# Designing a minibinder against a VapC45 PIN-like protein

The starting design is an 86-residue minibinder that rests two of its helices against the target, a VapC45 PIN like domain-containing protein from Actinomycetes. All structures and effects on binding described here come from computer prediction, and none has been measured.

Target sequence: MYFTDENTLGLGKLMRSLGREDVLYPGHDRLPEVPRGSPDLDWMTVIGERELIVLTRDRRIRSRPAERRAYWQHGIRSVWIGAKQDLGPADQLQLFLRHEKRLKREITKRGPGPWSLSLGPSGVRPLRLPDPE

Starting binder sequence: SRLVEEFLRESNREYASSEIARSVARLFATVAEVEVPSVSPEEFRRKAESLMALLKEMYGLSDEFGDRLIEKVMELFAALKRELAQ

Predicted starting complex, target first:
């Protein structure tokens, strides 16, 4: 089960338009505890408890100390979808679909969080997770 | 596959002036490729139309572009289905 954050909402909606039921996002009817505009600290608790995997376009994952600590505290598992150039939602979905089988295998291999992966044109790679301090 | 590569080559030529159109065509080629093993042509058309409707809202795409791309993608899907049946 995936979660697209507010910055990546277009990707989540496109995944849903394909008939997928494995994606949630802020304002989704099956995620009432995360309305649109929810602060990052509020939804991190929810997605940790629900064991969701974050899909995000935001390469600078958790630059603020409180967000880094929440990441570690809640065991957040995330995937940055990107390339050297900014990707729009259509390109984000194309990369996700192209590499999803490899992504699922890596998710299973890594198990419980916290961890981060990058998903780009060349596939799935580890992404360094900053220390909590 | 060879069929997807040719589709993309033709789309890049037809949509040479629009990065967005090329991105959307590339997405639909990928959707066709991943869905063909498990989805009927009728079900695939419904999925493709649902995806296109949202993309039209997001990118401001014309009905003419959407209709033409759906037809081309349905041809690709059919060709991929025949390839799998061999």
């Amino acid at each position: 089960m995936y979660f697209t954050d507010e910055n990546t909402l277009g990707l989540g909606k496109l995944m849903r338009s394909l008939g997928r039921e494995d994606v949630l996002y802020p304002g989704h009817d099956r995620l009432p505890e995360v309305p649109r505009g929810s602060p990052d600290l509020d939804w991190m608790t929810v997605i940790g408890e629900r064991e969701l995997i974050v899909l995000t376009r935001d390469r600078r994952i958790r630059s603020r100390p409180a967000e880094r600590r929440a990441y570690w505290q809640h065991g957040i598992r995330s995937v940055w979808i990107g390339a050297k150039q900014d990707l729009g939602p259509a390109d984000q979905l194309q990369l996700f679909l192209r590499h999803e089988k490899r992504l699922k295998r890596e998710i299973t291999k890594r198990g419980p969080g916290p961890w981060s992966l990058s998903l780009g044109p060349s596939g799935v790679r580890p992404l360094r997770l900053p220390d909590p301090e | 596959s060879r069929l997807v590569e040719e589709f993309l080559r033709e789309s890049n030529r037809e949509y040479a002036s629009s990065e967005i159109a090329r991105s959307v065509a590339r997405l639909f080629a990928t959707v066709a490729e991943v869905e063909v093993p498990s989805v009927s042509p009728e079900e695939f058309r419904r999925k493709a139309e649902s995806l296109m409707a949202l993309l039209k809202e997001m990118y401001g795409l014309s009905d003419e572009f959407g209709d033409r791309l759906i037809e081309k993608v349905m041809e690709l899907f059919a060709a991929l289905k025949r390839e799998l049946a061999q």

The site is mostly helical and comprises two stretches of the target, roughly Gly10 to Leu18 and Gly88 to Arg98. Binder helix 2 lies mainly along the second stretch. Its Ser23 and Arg26 engage target Asp91, while Leu27 and Thr30 cover target Ala90, Leu93, Gln94 and Leu97, and Val31 reaches across to target Leu18.

Binder helix 3 lies mainly along the first stretch, with Leu51, Leu54, Leu55 and Met58 gathered around target Leu14. Binder Lys47, Ser50 and Tyr59 make hydrogen bonds to the target backbone at Leu18, Ser17 and Ala90, respectively.

## Trial 1: R26N

R26N, in helix 2, is computed to be unfavorable. Binder Arg26 forms a salt bridge with target Asp91 and lies against target Gln94. Asparagine, shorter and uncharged, keeps only the Gln94 contact, and binder Thr30 also loses touch with target Leu97. The likely cost is the missing charge partner for Asp91. The starting design remains the best so far.

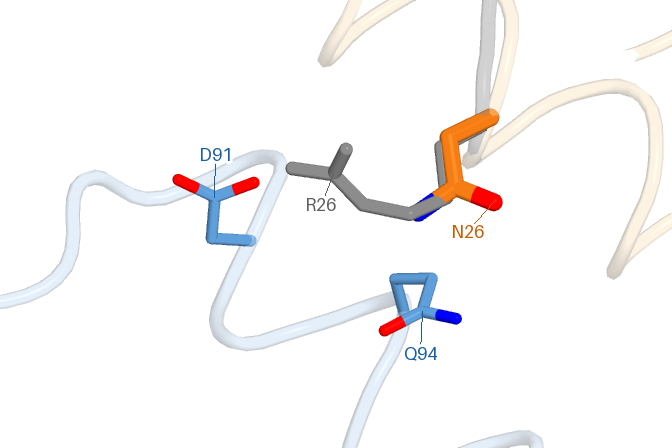
R26N beside target Asp91 and Gln94, with the old side chain in gray, the new one in orange and target residues in blue. Dashes in these pictures mark polar contacts in a single prediction; the text goes by what most predictions agree on, which may be fewer bonds.

## Trial 2: M58I

The helix 3 edit M58I is computed to be strongly unfavorable. Binder Met58 fits against target Gly10, Leu14 and Pro89, whereas the isoleucine variant has no reliable predicted placement on the target. Both side chains are hydrophobic, so shape probably matters: methionine is long and flexible, while isoleucine branches close to the backbone. The edit is dropped.

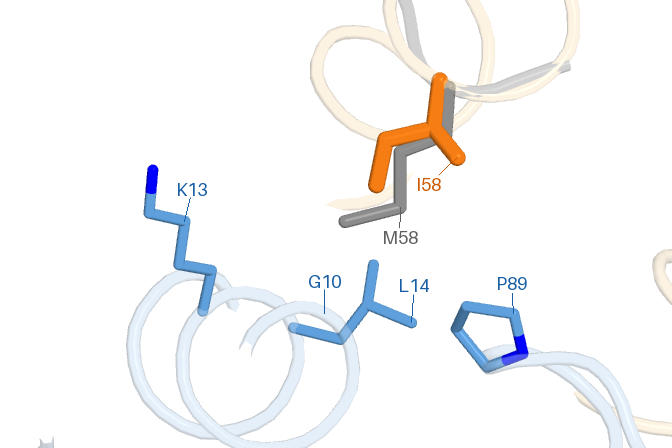
M58I laid onto the earlier design's pose, with target Gly10, Lys13, Leu14 and Pro89.

## Trial 3: S50A

S50A, also in helix 3, is computed to be unfavorable and is set aside. Binder Ser50 hydrogen-bonds to the backbone of target Ser17, which alanine only grazes. Two helix 2 contacts disappear as well, Thr30 with target Leu97 and Val31 with target Leu18. With several contacts changing together, the cost cannot be assigned to the hydrogen bond itself.

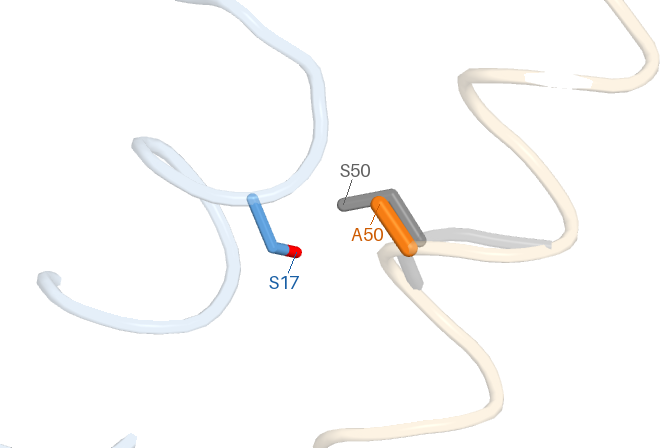
S50A next to target Ser17.

## Trial 4: L55F

For L55F, the effect is computed to be strongly unfavorable. Leu55, in binder helix 3, sits against target Leu14, and with phenylalanine there the binding arrangement becomes uncertain. A rigid aromatic ring may be too bulky for a space that suits leucine, even though the position stays nonpolar. Leu55 is retained.

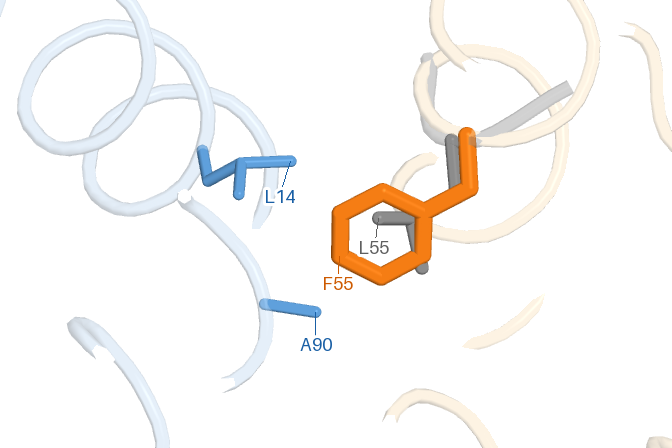
L55F placed on the earlier design's pose, with target Leu14 and Ala90.

## Trial 5: S23A

S23A is computed to be strongly unfavorable. The hydroxyl of Ser23, in binder helix 2, forms a hydrogen bond with target Asp91. Alanine lacks that group, and the variant cannot be positioned with confidence. A carboxylate at an interface benefits from hydrogen-bond donors, which suggests that serine is doing useful work here. The edit is discarded.

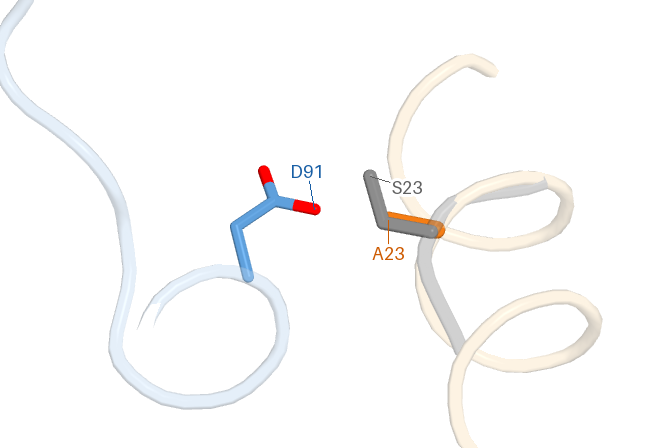
S23A beside target Asp91.

## Trial 6: S23Q

Placing glutamine at the same position, S23Q, is computed to be strongly unfavorable. The serine's bond to target Asp91 gives way to a complex with no dependable pose. Glutamine can donate hydrogen bonds, but its amide lies much farther from the backbone, so polarity alone appears insufficient. Ser23 stays.

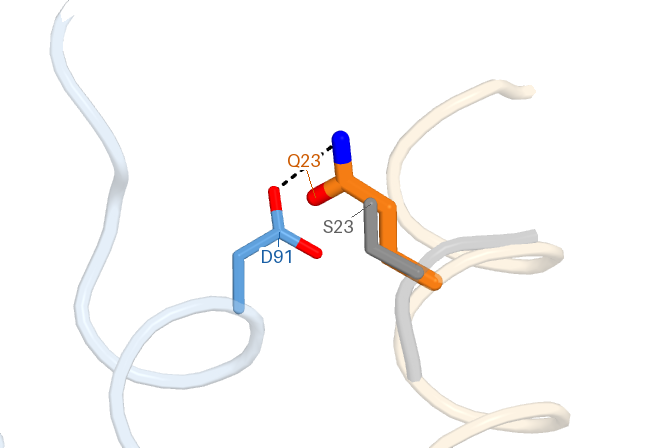
S23Q with target Asp91.

## Trial 7: L51F

L51F, in helix 3, is computed to be strongly unfavorable and is not kept. Binder Leu51 nestles against target Leu14 and Leu18, while the phenylalanine variant yields no trustworthy arrangement. As at position 55, the ring may crowd a patch where aliphatic side chains already fit together closely.

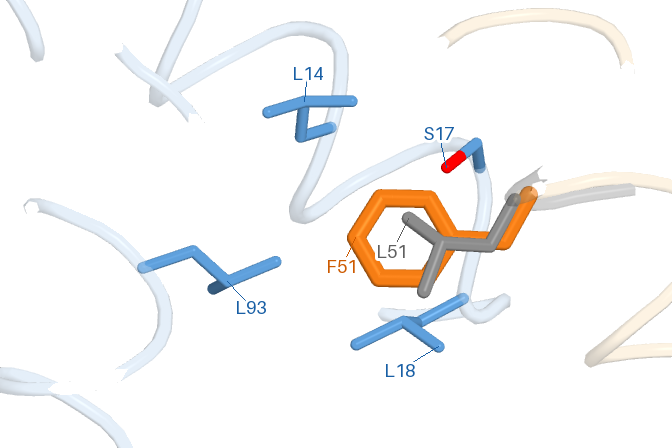
L51F laid onto the earlier design's pose, with target Leu14, Ser17, Leu18 and Leu93.

## Trial 8: E33A

The helix 2 edit E33A is computed to be favorable. Neither glutamate nor alanine at this binder position makes a consistent contact with the target, so the contacts do not explain the gain. Alanine suits helices well and the edit removes a negative charge, but either explanation is conjecture. The E33A variant becomes the best design so far.

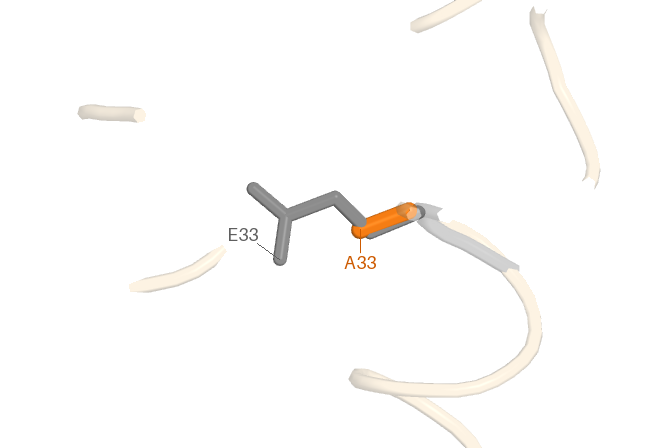
E33A, with no target residue near enough to be drawn.

## Trial 9: S50K

Added to that design, S50K is computed to be favorable. Binder Lys50 gives up the serine's hydrogen bond to the backbone of target Ser17 and only brushes that residue. Farther along helix 3, binder Tyr59 gains a contact with target Pro89.

Alanine lost the same bond in trial 3 with the opposite outcome, although in a design that still had Glu33. The bond therefore seems dispensable, and lysine may help indirectly, through its charge or a small shift of the helix. The best design so far now carries E33A+S50K.

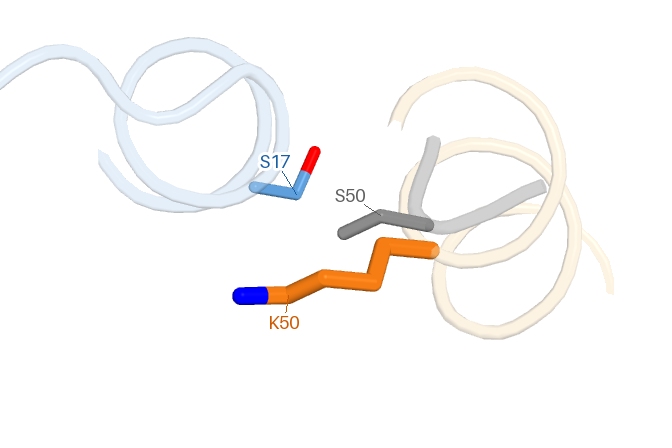
S50K next to target Ser17.

## Trial 10: S23R

S23R is computed to be strongly unfavorable. In principle, arginine could replace the hydrogen bond from binder Ser23 to target Asp91 with a salt bridge, but no convincing pose emerges. Binder Arg26 already pairs with that aspartate, and there may be too little room for another long side chain. The edit is rejected.

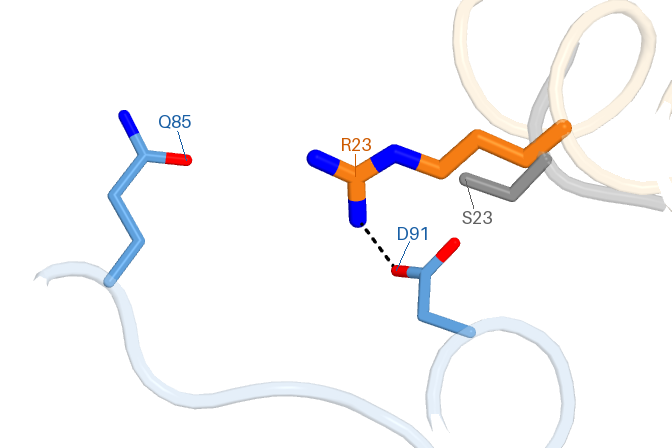
S23R with target Gln85 and Asp91.

## Trial 11: S23T

The substitution S23T is computed to be strongly unfavorable. Threonine retains a hydroxyl like the one binder Ser23 offers to target Asp91, yet the variant's placement is unreliable. Its extra methyl group may crowd the interface or turn the hydroxyl away, and its branching is less suited to a helix. Serine is kept.

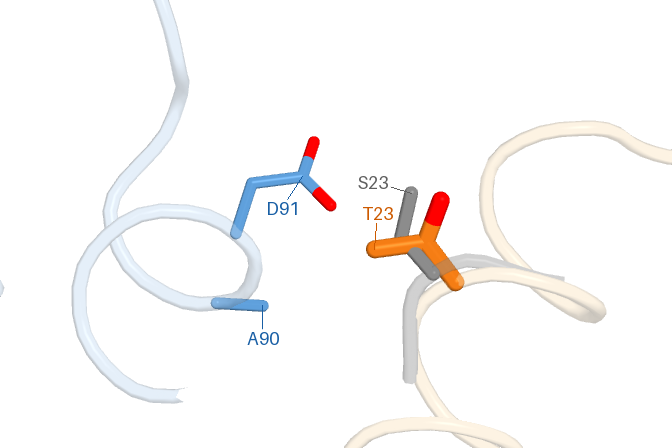
S23T with target Ala90 and Asp91.

## Trial 12: V31T

V31T, in helix 2, is computed to be strongly unfavorable. Binder Val31 touches target Leu18, and the threonine variant has no well-defined position on the target. The two side chains are almost the same shape, so the likely problem is a hydroxyl replacing a methyl group in nonpolar surroundings. The best design so far is unchanged.

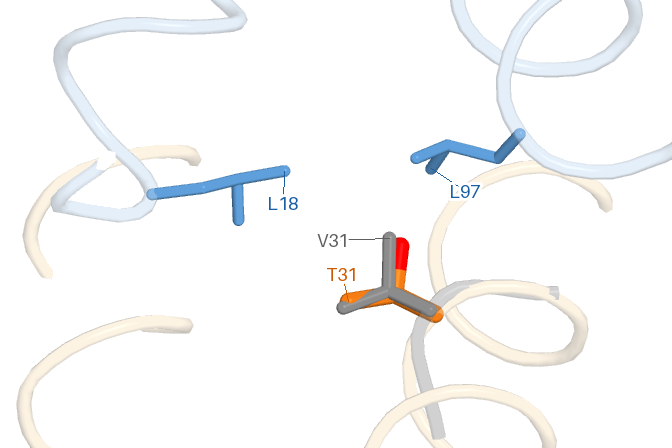
V31T placed on the earlier design's pose, with target Leu18 and Leu97.

## Trial 13: A53P

For A53P, the effect is computed to be strongly unfavorable. Binder position 53 has no lasting target contact before or after the edit, but binder Tyr59 loses its contact with target Pro89. Proline cannot donate a backbone hydrogen bond and tends to kink helices. It plausibly distorts helix 3, which presents several interface side chains. Ala53 is retained.

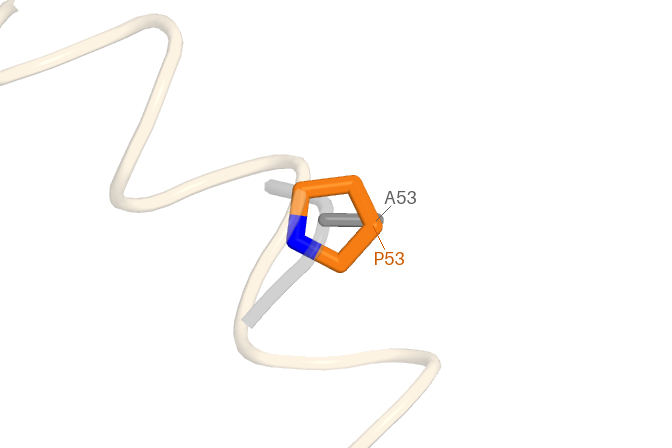
A53P, with no target residue close enough to be shown.

## Trial 14: S23A

Made this time on the E33A+S50K design, S23A is computed to be unfavorable. Binder Ala23 loses the hydrogen bond to target Asp91 and makes only glancing contact with target Ala90 and Asp91. Unlike in trial 5, a pose survives and the penalty is milder, perhaps because the two retained edits make the design more tolerant. Serine is still preferred and stays.

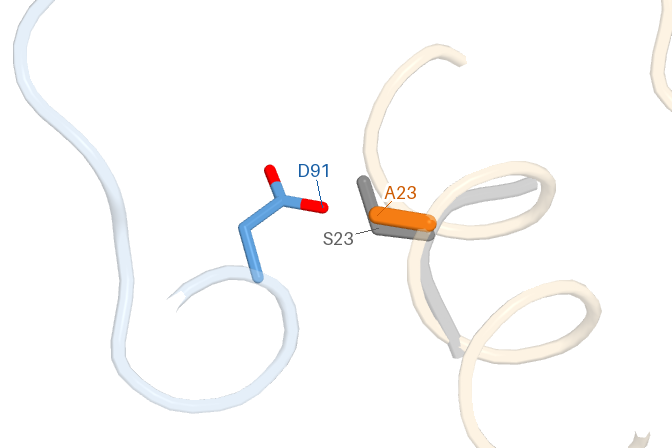
S23A beside target Asp91.

## Trial 15: V34Y

V34Y, in helix 2, is computed to be unfavorable. Binder Val34 hardly reaches target Leu97, whereas tyrosine lies against it and hydrogen-bonds to target Arg20 and Glu100. These added contacts do not account for the outcome. Stripping water from charged groups or accommodating the ring may cost more than the new interactions return. The edit is not carried forward.

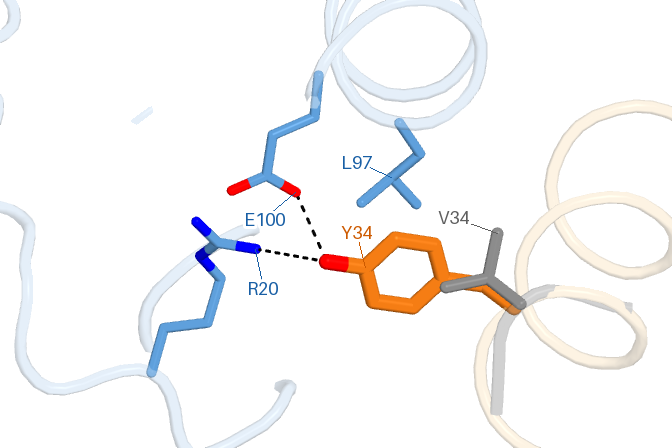
V34Y with target Arg20, Leu97 and Glu100.

## Trial 16: L54A

The helix 3 edit L54A is computed to be favorable and is kept. Binder Leu54 rests on target Lys13 and Leu14, while alanine only skims target Leu14 and Ser17. Binder Tyr59 also loses its contact with target Pro89, so that contact is evidently not required for a good prediction. The reduced packing does not explain the gain, although a smaller side chain may let the helix settle more comfortably.

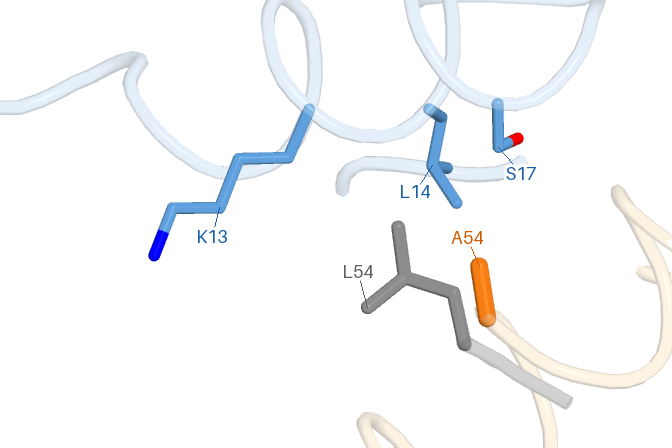
L54A with target Lys13, Leu14 and Ser17.

## The resulting design

The best design overall carries E33A+S50K+L54A. Its predicted binding is far more favorable than that of the starting design, and its interface is modelled with confidence.

Final binder sequence: SRLVEEFLRESNREYASSEIARSVARLFATVAAVEVPSVSPEEFRRKAEKLMAALKEMYGLSDEFGDRLIEKVMELFAALKRELAQ

None of the three new side chains makes a substantial target contact. Binder Val31 and Lys47 are no longer among the main contacts, while Thr30 now also reaches target Arg98.

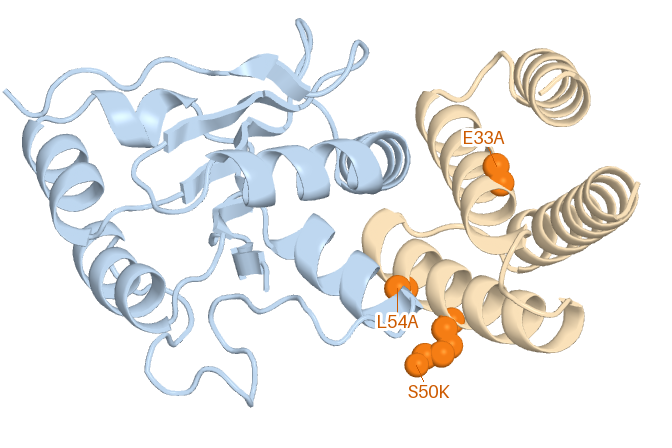
The whole final complex, with the target in pale blue, the binder in pale orange and the side chains that differ from the start as orange spheres.

## What this target wants from a binder

On helix 2, the predictions favor a precise pair of partners for target Asp91: a small hydrogen-bond donor, Ser23, and a positively charged Arg26. Alanine, glutamine, arginine and threonine all fare worse at position 23, as does asparagine at 26. Binder Leu27 and Thr30 complete this side around target Gln94, though neither was varied.

On helix 3, the predictions favor closely fitting nonpolar side chains around target Leu14: leucine at binder positions 51 and 55, and flexible methionine at 58. Binder Tyr59, also unvaried, keeps its hydrogen bond to the backbone of target Ala90. Away from these core contacts, alanine is preferred at 33 and 54 and lysine at 50, for reasons that remain uncertain.

The edits to avoid, by the same predictions, are phenylalanine at 51 or 55, branched isoleucine at 58, polar threonine at 31, alanine at 50 and proline within helix 3. Extra contacts are no guarantee of stronger predicted binding, as tyrosine at 34 shows.